Scientist: The target is a bacterial FeS cluster biogenesis domain-containing protein, with this sequence: MVQLTAYAIAEAKRLLAKQGKASLGIRVGVQGGGCSGLSYKLGFDEGRKGDHVQEIDGVRVFVDPKSELYLGDTILDFSEDLQGRGFKFLNPNAKKTCGCGESFSV

The starting binder is a nanobody of 118 residues: EVQLVESGGRLVRTGGSLRLSCAASGSPISLYNMGWFRQAPGKEREVVALIFASGRAPWHADFVKGRFTISRDNAKNTVYLQMNSLKPEDTAVYYCAAVHVKYLRDYWGQGTQVTVSS

Modelled complex:
């Protein structure tokens, strides 16, 4: 299931405090499909029926059931460095492939 | 790269049981998160059950909890959906889906029709 680093939790708390609504958490999801059309989604939301709900160090994390299939071992991290500041999605096993997967060419 | 073929869908009576199979080829199912989805006429496709490559507990939708069970057999490269206590509202085309744990890529079967009669 999706995991959040301590850095991501700290930044999520900071952003949620600025929203001013106790019912809010963060929504993590995947949209699109196919070889190159999938993308991660991150935003503020309230819980919805059917969500998988986690609470990690006081931050509620919502994932819709369809997105659970895609998120697997995905880690949400947050970093600041000379290249930029922001949330990052890390899949430690991720490797780009196009529809055909592991071992062949077009 | 993985190809999925569903089978086992047929007409059954209310209260009956049915087992769907999703045979995978081209890649081991141990590399994928897998799921069963269904789509009834005039409705959007919905998630029925998920099974994860990590081996953590499977997930089942509330509307099938206690009646359907997802399972897998890595040796046969097959995922199953055991469907018990079937109801007319379970009538739908059932799809198998796989998502590679390393790559955000999905693969879908063609679907198998399940019809539950009174």
């Amino acid at each position: 299931m999706v995991q959040l680093t301590a850095y991501a939790i700290a930044e999520a708390k900071r952003l949620l405090a600025k929203q001013g609504k106790a019912s809010l958490g963060i929504r993590v999801g995947v949209q699109g499909g196919g070889c190159s059309g999938l993308s991660y989604k991150l935003g503020f939301d309230e819980g919805r029926k059917g969500d998988h709900v986690q609470e990690i160090d006081g931050v509620r994390v919502f994932v819709d059931p369809k997105s659970e299939l895609y998120l697997g071992d995905t880690i949400l991290d947050f970093s600041e460095d000379l290249q930029g500041r922001g949330f990052k999605f890390l899949n430690p096993n991720a490797k780009k492939t196009c529809g055909c997967g592991e071992s062949f060419s077009v | 790269e993985v190809q999925l073929v569903e089978s086992g869908g047929r007409l059954v009576r209310t209260g009956g049981s049915l087992r769907l199979s999703c045979a995978a080829s081209g890649s081991p199912i141990s590399l994928y998160n897998m799921g069963w989805f269904r789509q009834a006429p005039g409705k959007e496709r919905e998630v029925v059950a998920l099974i994860f490559a990590s081996g953590r507990a499977p997930w089942h939708a509330d509307f099938v909890k206690g009646r359907f069970t997802i399972s897998r057999d890595n040796a046969k490269n097959t995922v199953y959906l055991q469907m018990n206590s079937l109801k007319p509202e379970d009538t739908a085309v059932y799809y198998c889906a796989a998502v590679h744990v390393k790559y955000l890529r999905d693969y879908w079967g063609q679907g198998t029709q399940v019809t539950v009669s009174s």

With each chain numbered sequentially, not by an antibody scheme, how does the binder sit?

Colleague: Every structure and binding effect here is computed, not measured. The binder covers a helical stretch of the target that includes Pro65, Lys66, Leu69 and Tyr70. Binder Phe37, Leu50 and Val99 gather around target Leu69, while the CDR3 loop also reaches target Leu38, Tyr40, Asn91 and Asn93.

Scientist: What does N33M/A97M do?

Colleague: Binder Asn33, in CDR1, hydrogen-bonds to the backbone of target Leu69, and Ala97, in CDR3, grazes the same leucine. The mutant ranks far lower than the start. It has no reliable placement, so I can only infer a cause: methionine cannot keep that hydrogen bond, and the longer side chains may crowd the leucine.

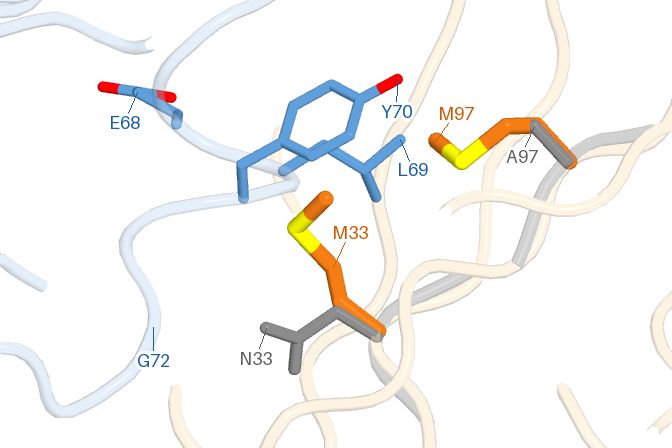
N33M/A97M is overlaid on the earlier pose near target Glu68, Leu69 and Tyr70, with old side chains gray, new ones orange and target residues blue. Here and below, any dashes link polar atoms that lie close in one sampled model; some don't hold up in repeat predictions, and the text doesn't count them.

Scientist: And V99I, in CDR3?

Colleague: Binder Val99 rests against target Leu69 and Tyr70. The substitution is predicted to destabilize the complex greatly, and leaves its arrangement uncertain. Isoleucine is also hydrophobic and branched but has an extra carbon, which suggests there is little spare room here.

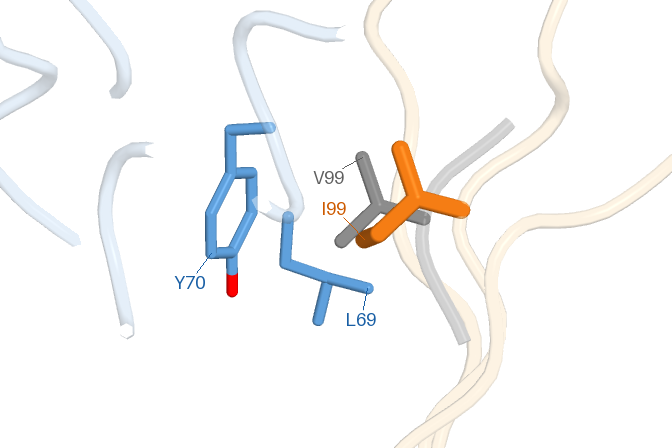
V99I is shown beside target Leu69 and Tyr70.

Scientist: How about W59K, in CDR2?

Colleague: Binder Trp59 lies against target Pro65. This mutant ranks higher and becomes the current lead. Lys59 runs alongside target Glu68 and forms a salt bridge with it, so pairing opposite charges seems more useful here than laying a ring on the proline.

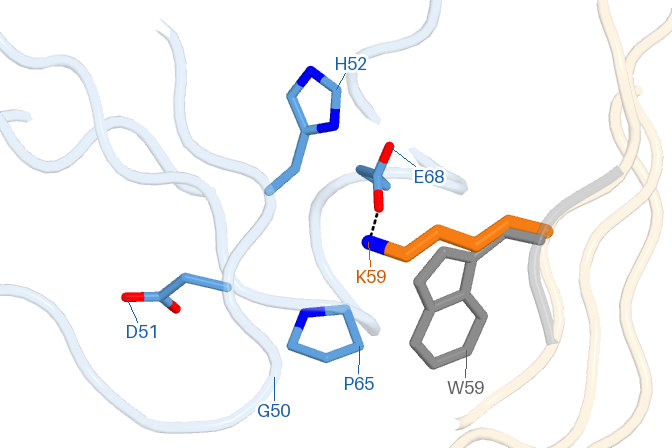
W59K is shown with target His52, Pro65 and Glu68.

Scientist: What happens when M34V/S54K is added?

Colleague: Binder Met34, in CDR1, only brushes target Leu69, as Ser54, in CDR2, does target Asp73. The pair is predicted to stabilize the complex, and both substitutions carry forward. Val34 still makes marginal contact, and Lys54 just skims target Asp73 and Asn93. A positive charge near the aspartate may help, but the contacts don't explain the gain or identify which substitution provides it.

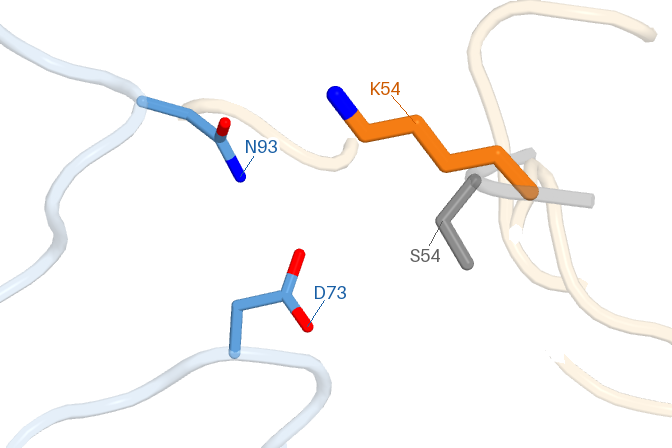
S54K is shown near target Asp73 and Asn93.

Scientist: What about F52H/R105Y?

Colleague: Binder Phe52, in CDR2, lightly contacts target Glu68, and Arg105, in CDR3, lightly contacts target Leu38. The mutant ranks far below the current lead, with no dependable binding geometry. Such faint contacts offer little explanation, though either original residue might help shape its loop.

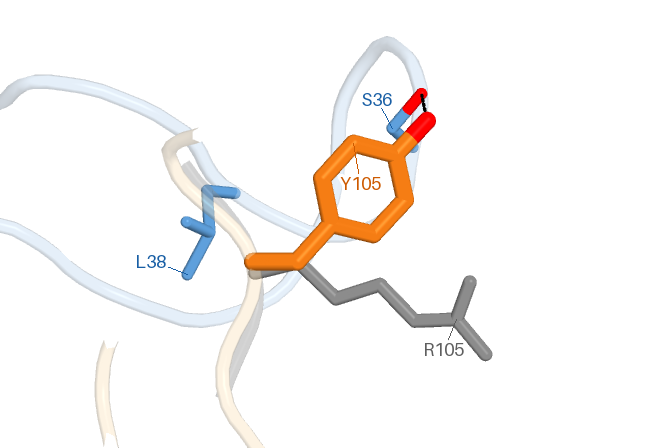
R105Y is shown with target Ser36 and Leu38.

Scientist: How does L104I fare?

Colleague: In the current lead, CDR3's Leu104 nestles among target Val30, Leu38, Tyr40 and Tyr70. Isoleucine is predicted to destabilize the complex sharply. It keeps only Tyr40 from that group, and binder Val101 and Lys102 lose their backbone hydrogen bonds to target Asn91. Moving the branch closer to the backbone probably disturbs the fit of the neighboring loop residues too.

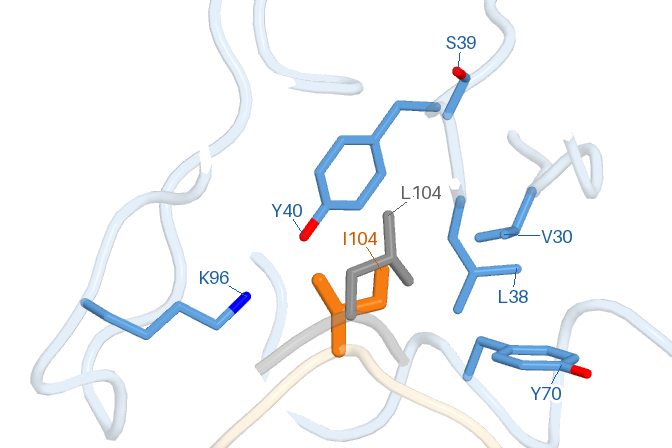
L104I is shown among target Val30, Leu38, Tyr40 and Tyr70.

Scientist: And V99D/K102H, in the same loop?

Colleague: Binder Val99 contacts target Leu69 and Tyr70, while Lys102 leans on target Asn93 and bonds through its backbone to Asn91. This mutant ranks far lower and cannot be placed with confidence. Burying a charged aspartate against hydrophobic side chains is a plausible cost, although the histidine may contribute.

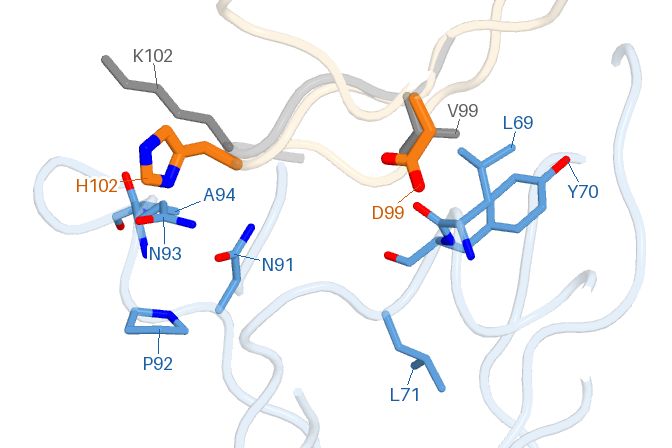
V99D/K102H is overlaid on the earlier pose near target Leu69, Tyr70, Asn91 and Asn93.

Scientist: What do the smaller side chains of V99G/L104V do?

Colleague: Binder Val99 and Leu104 both meet target Tyr70, and between them cover its hydrophobic neighbors, including Leu69 and Leu38. The pair is predicted to destabilize the complex severely. No trustworthy arrangement emerges. Trimming both side chains probably leaves gaps, and glycine may also make CDR3 more flexible.

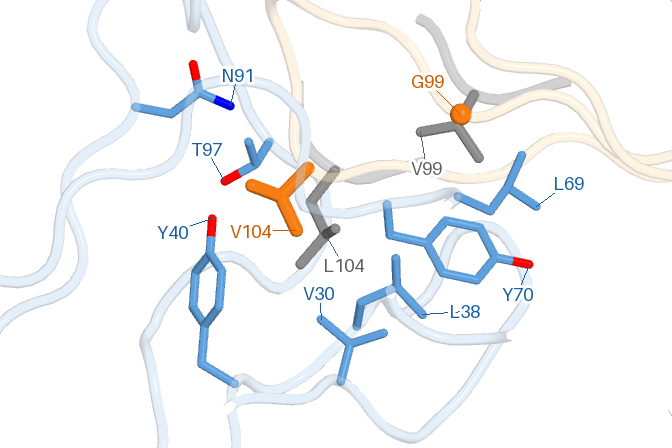
V99G/L104V is shown with target Leu38, Tyr40, Leu69 and Tyr70.

Scientist: What about R56S/Y103T?

Colleague: Binder Arg56, in CDR2, touches target Met1 and forms a salt bridge with Glu68, while CDR3's Tyr103 grazes target Asn91. The mutant ranks higher and becomes the current lead. Ser56 hydrogen-bonds to target Asp73, and Thr103 has no consistent target contact.

The interface also shifts. Binder Asn33 settles against target Leu69, binder Phe52 against target Glu68, and binder Lys59 against target His52, while binder Leu104 loses target Val30, Tyr40 and Tyr70. The small serine may let CDR2 sit closer, but neither substitution can take sole credit.

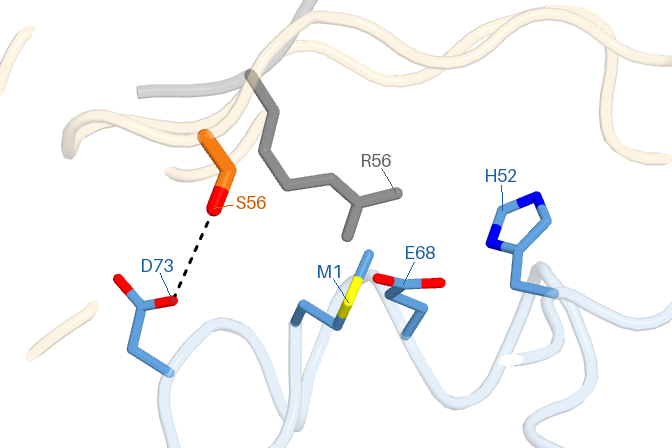
R56S is shown with target Met1, His52, Glu68 and Asp73.

Scientist: From there, what does F52R/S56F do?

Colleague: Binder Phe52 now rests on target Glu68, and Ser56 bonds to target Asp73. The mutant ranks far lower, and its position on the target is unresolved. Phenylalanine cannot supply serine's hydrogen bond, and arginine may fit poorly in the ring's place despite the nearby negative charge.

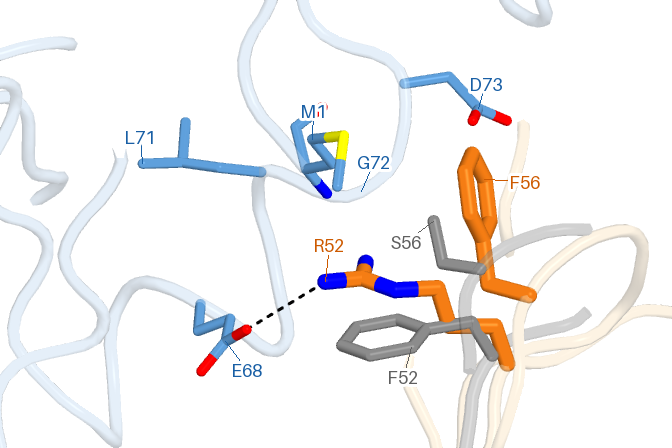
F52R/S56F is shown near target Met1, Glu68 and Asp73.

Scientist: And S56K/V101S?

Colleague: Binder Ser56 has that bond to target Asp73, while CDR3's Val101 lies against target Asn93 and makes a backbone hydrogen bond to Asn91. The pair is predicted to destabilize the complex strongly. Lys56 forms a salt bridge with target Glu68, but Ser101 hardly reaches either asparagine, and binder Lys54 loses a hydrogen bond it makes to target Asn93 in the current lead. The new bridge apparently cannot repay those losses.

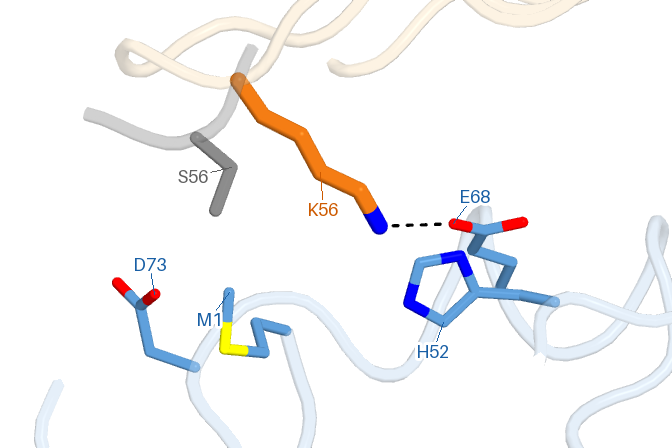
S56K is shown with target Met1, His52, Glu68 and Asp73.

Scientist: How about L50R, in CDR2?

Colleague: Binder Leu50 sits against target Glu68 and Leu69. This mutant ranks lower. Arg50 contacts target Pro65 and Leu69 and forms a salt bridge with Glu68, while binder Lys59 loses contact with target His52. Since Lys59 already pairs with that glutamate, another positive residue may offer less than a compact hydrophobic one.

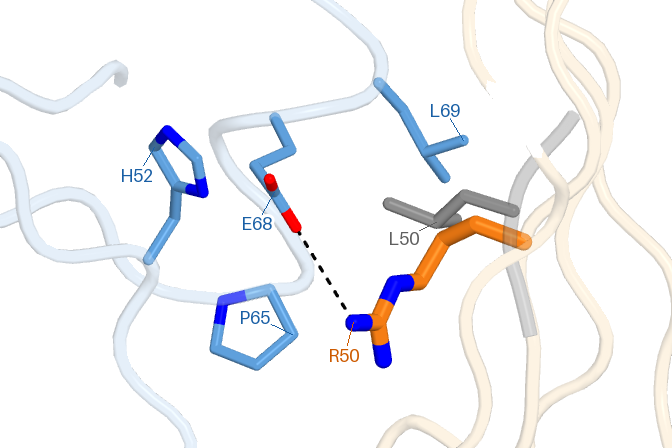
L50R is shown with target His52, Pro65, Glu68 and Leu69.

Scientist: What happens with K54S/K59W, which restores the starting residues there?

Colleague: Binder Lys54 hydrogen-bonds to target Asn93, and Lys59 touches target His52 and bridges to Glu68. The mutant is predicted to destabilize the complex. Ser54 bonds to target Asp73 instead, and Trp59 returns to target Pro65. Losing the salt bridge is a likely cost.

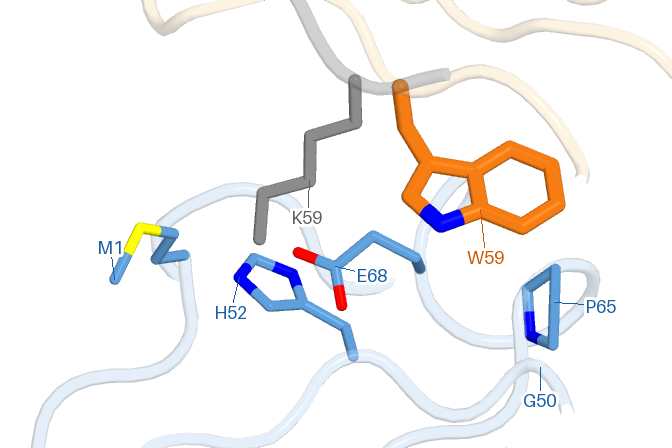
K59W is shown near target His52, Pro65 and Glu68.

Scientist: What about G35Y/F52K?

Colleague: Binder Gly35, in CDR1, is just within reach of target Leu69, and Phe52 lies against target Glu68. The mutant ranks far lower, without a convincing placement. Tyrosine may be too large for the glycine's space. Histidine, arginine and lysine at binder position 52 all accompany steep drops, which hints that phenylalanine matters, but each comes with another substitution.

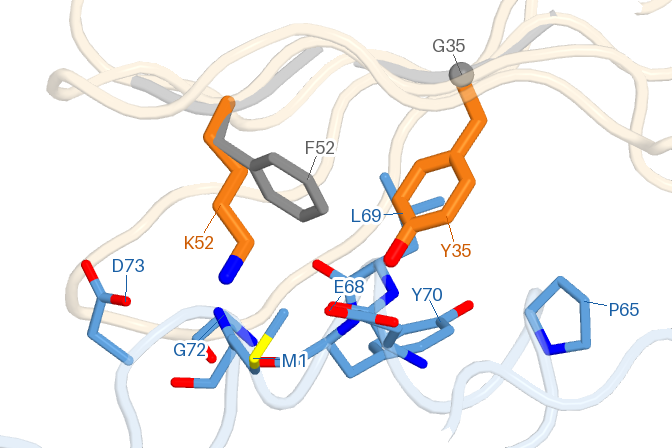
G35Y/F52K is overlaid on the earlier pose near target Pro65, Glu68, Leu69 and Tyr70.

Scientist: And K59W by itself?

Colleague: It replaces the binder lysine that contacts target His52 and Glu68, this time leaving Lys54 in place. It is predicted to destabilize the complex greatly. Trp59 and binder Leu50 both touch target Pro65, but the salt bridge is gone, as is the bond from Lys54 to target Asn93. This isolates the value of lysine at 59. The milder drop with K54S/K59W suggests that the preferred residue at 54 depends on what occupies 59.

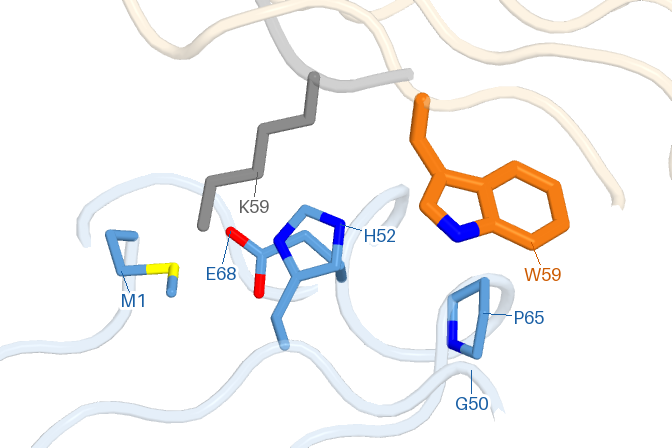
K59W is shown with target Met1, His52, Pro65 and Glu68.

Scientist: How does V101S/D106I fare, in CDR3?

Colleague: Binder Val101 bonds through its backbone to target Asn91 and touches Asn93, while binder Asp106 lies against target Tyr70 and hydrogen-bonds to it. The mutant ranks far lower, and how it sits is uncertain. Isoleucine's side chain cannot bond to the tyrosine, and serine may again loosen the contact with the asparagines, but their shares cannot be separated.

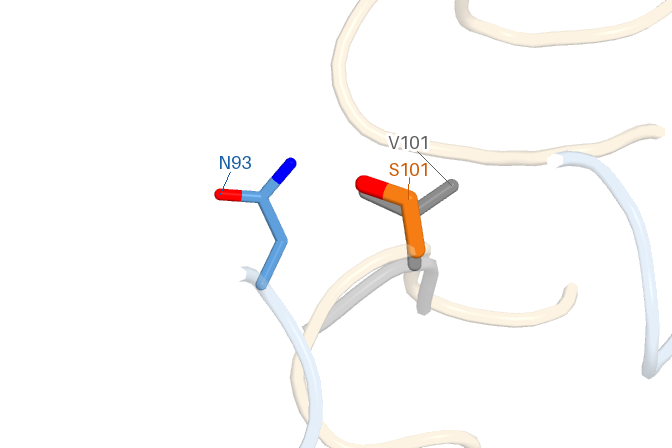
V101S is shown beside target Asn93.

Scientist: Which design ranks highest overall?

Colleague: The one carrying M34V/S54K/R56S/W59K/Y103T. It ranks far higher than the start, and its interface is predicted with moderate confidence. Its sequence is: EVQLVESGGRLVRTGGSLRLSCAASGSPISLYNVGWFRQAPGKEREVVALIFAKGSAPKHADFVKGRFTISRDNAKNTVYLQMNSLKPEDTAVYYCAAVHVKTLRDYWGQGTQVTVSS

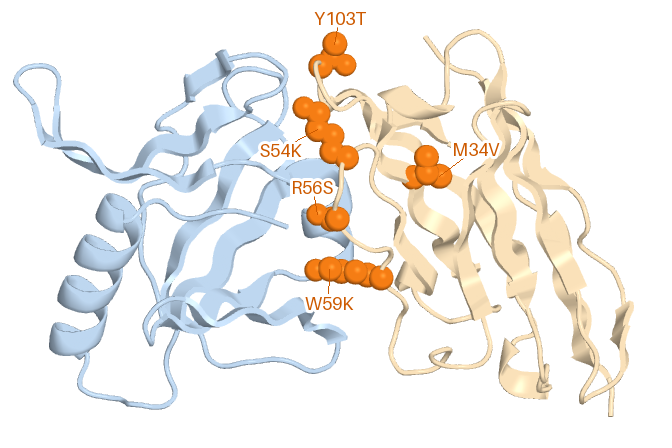
The whole final complex is shown with the target pale blue, the binder pale orange and the side chains that differ from the start as orange spheres.

Scientist: What does this target want from a binder?

Colleague: The predictions favor a close hydrophobic fit around target Leu69 and Tyr70, from binder Leu50 and Val99, with binder Leu104 against target Leu38. They favor a lysine at binder position 59 to pair with target Glu68 and, less certainly, a phenylalanine at 52 beside that glutamate. Hydrogen bonds surround this core, although no mutant isolates them: binder Asn33 to the backbone of target Leu69, Asp106 to target Tyr70, Ser56 to target Asp73, Lys54 to target Asn93, and the backbone of binder Val101 and Lys102 to target Asn91.

The predictions argue against changing size or branching at binder positions 99 and 104, where even isoleucine is costly, and against tryptophan at 59. They also disfavor trading the contacts at 50 or 56 for another positive charge near target Glu68.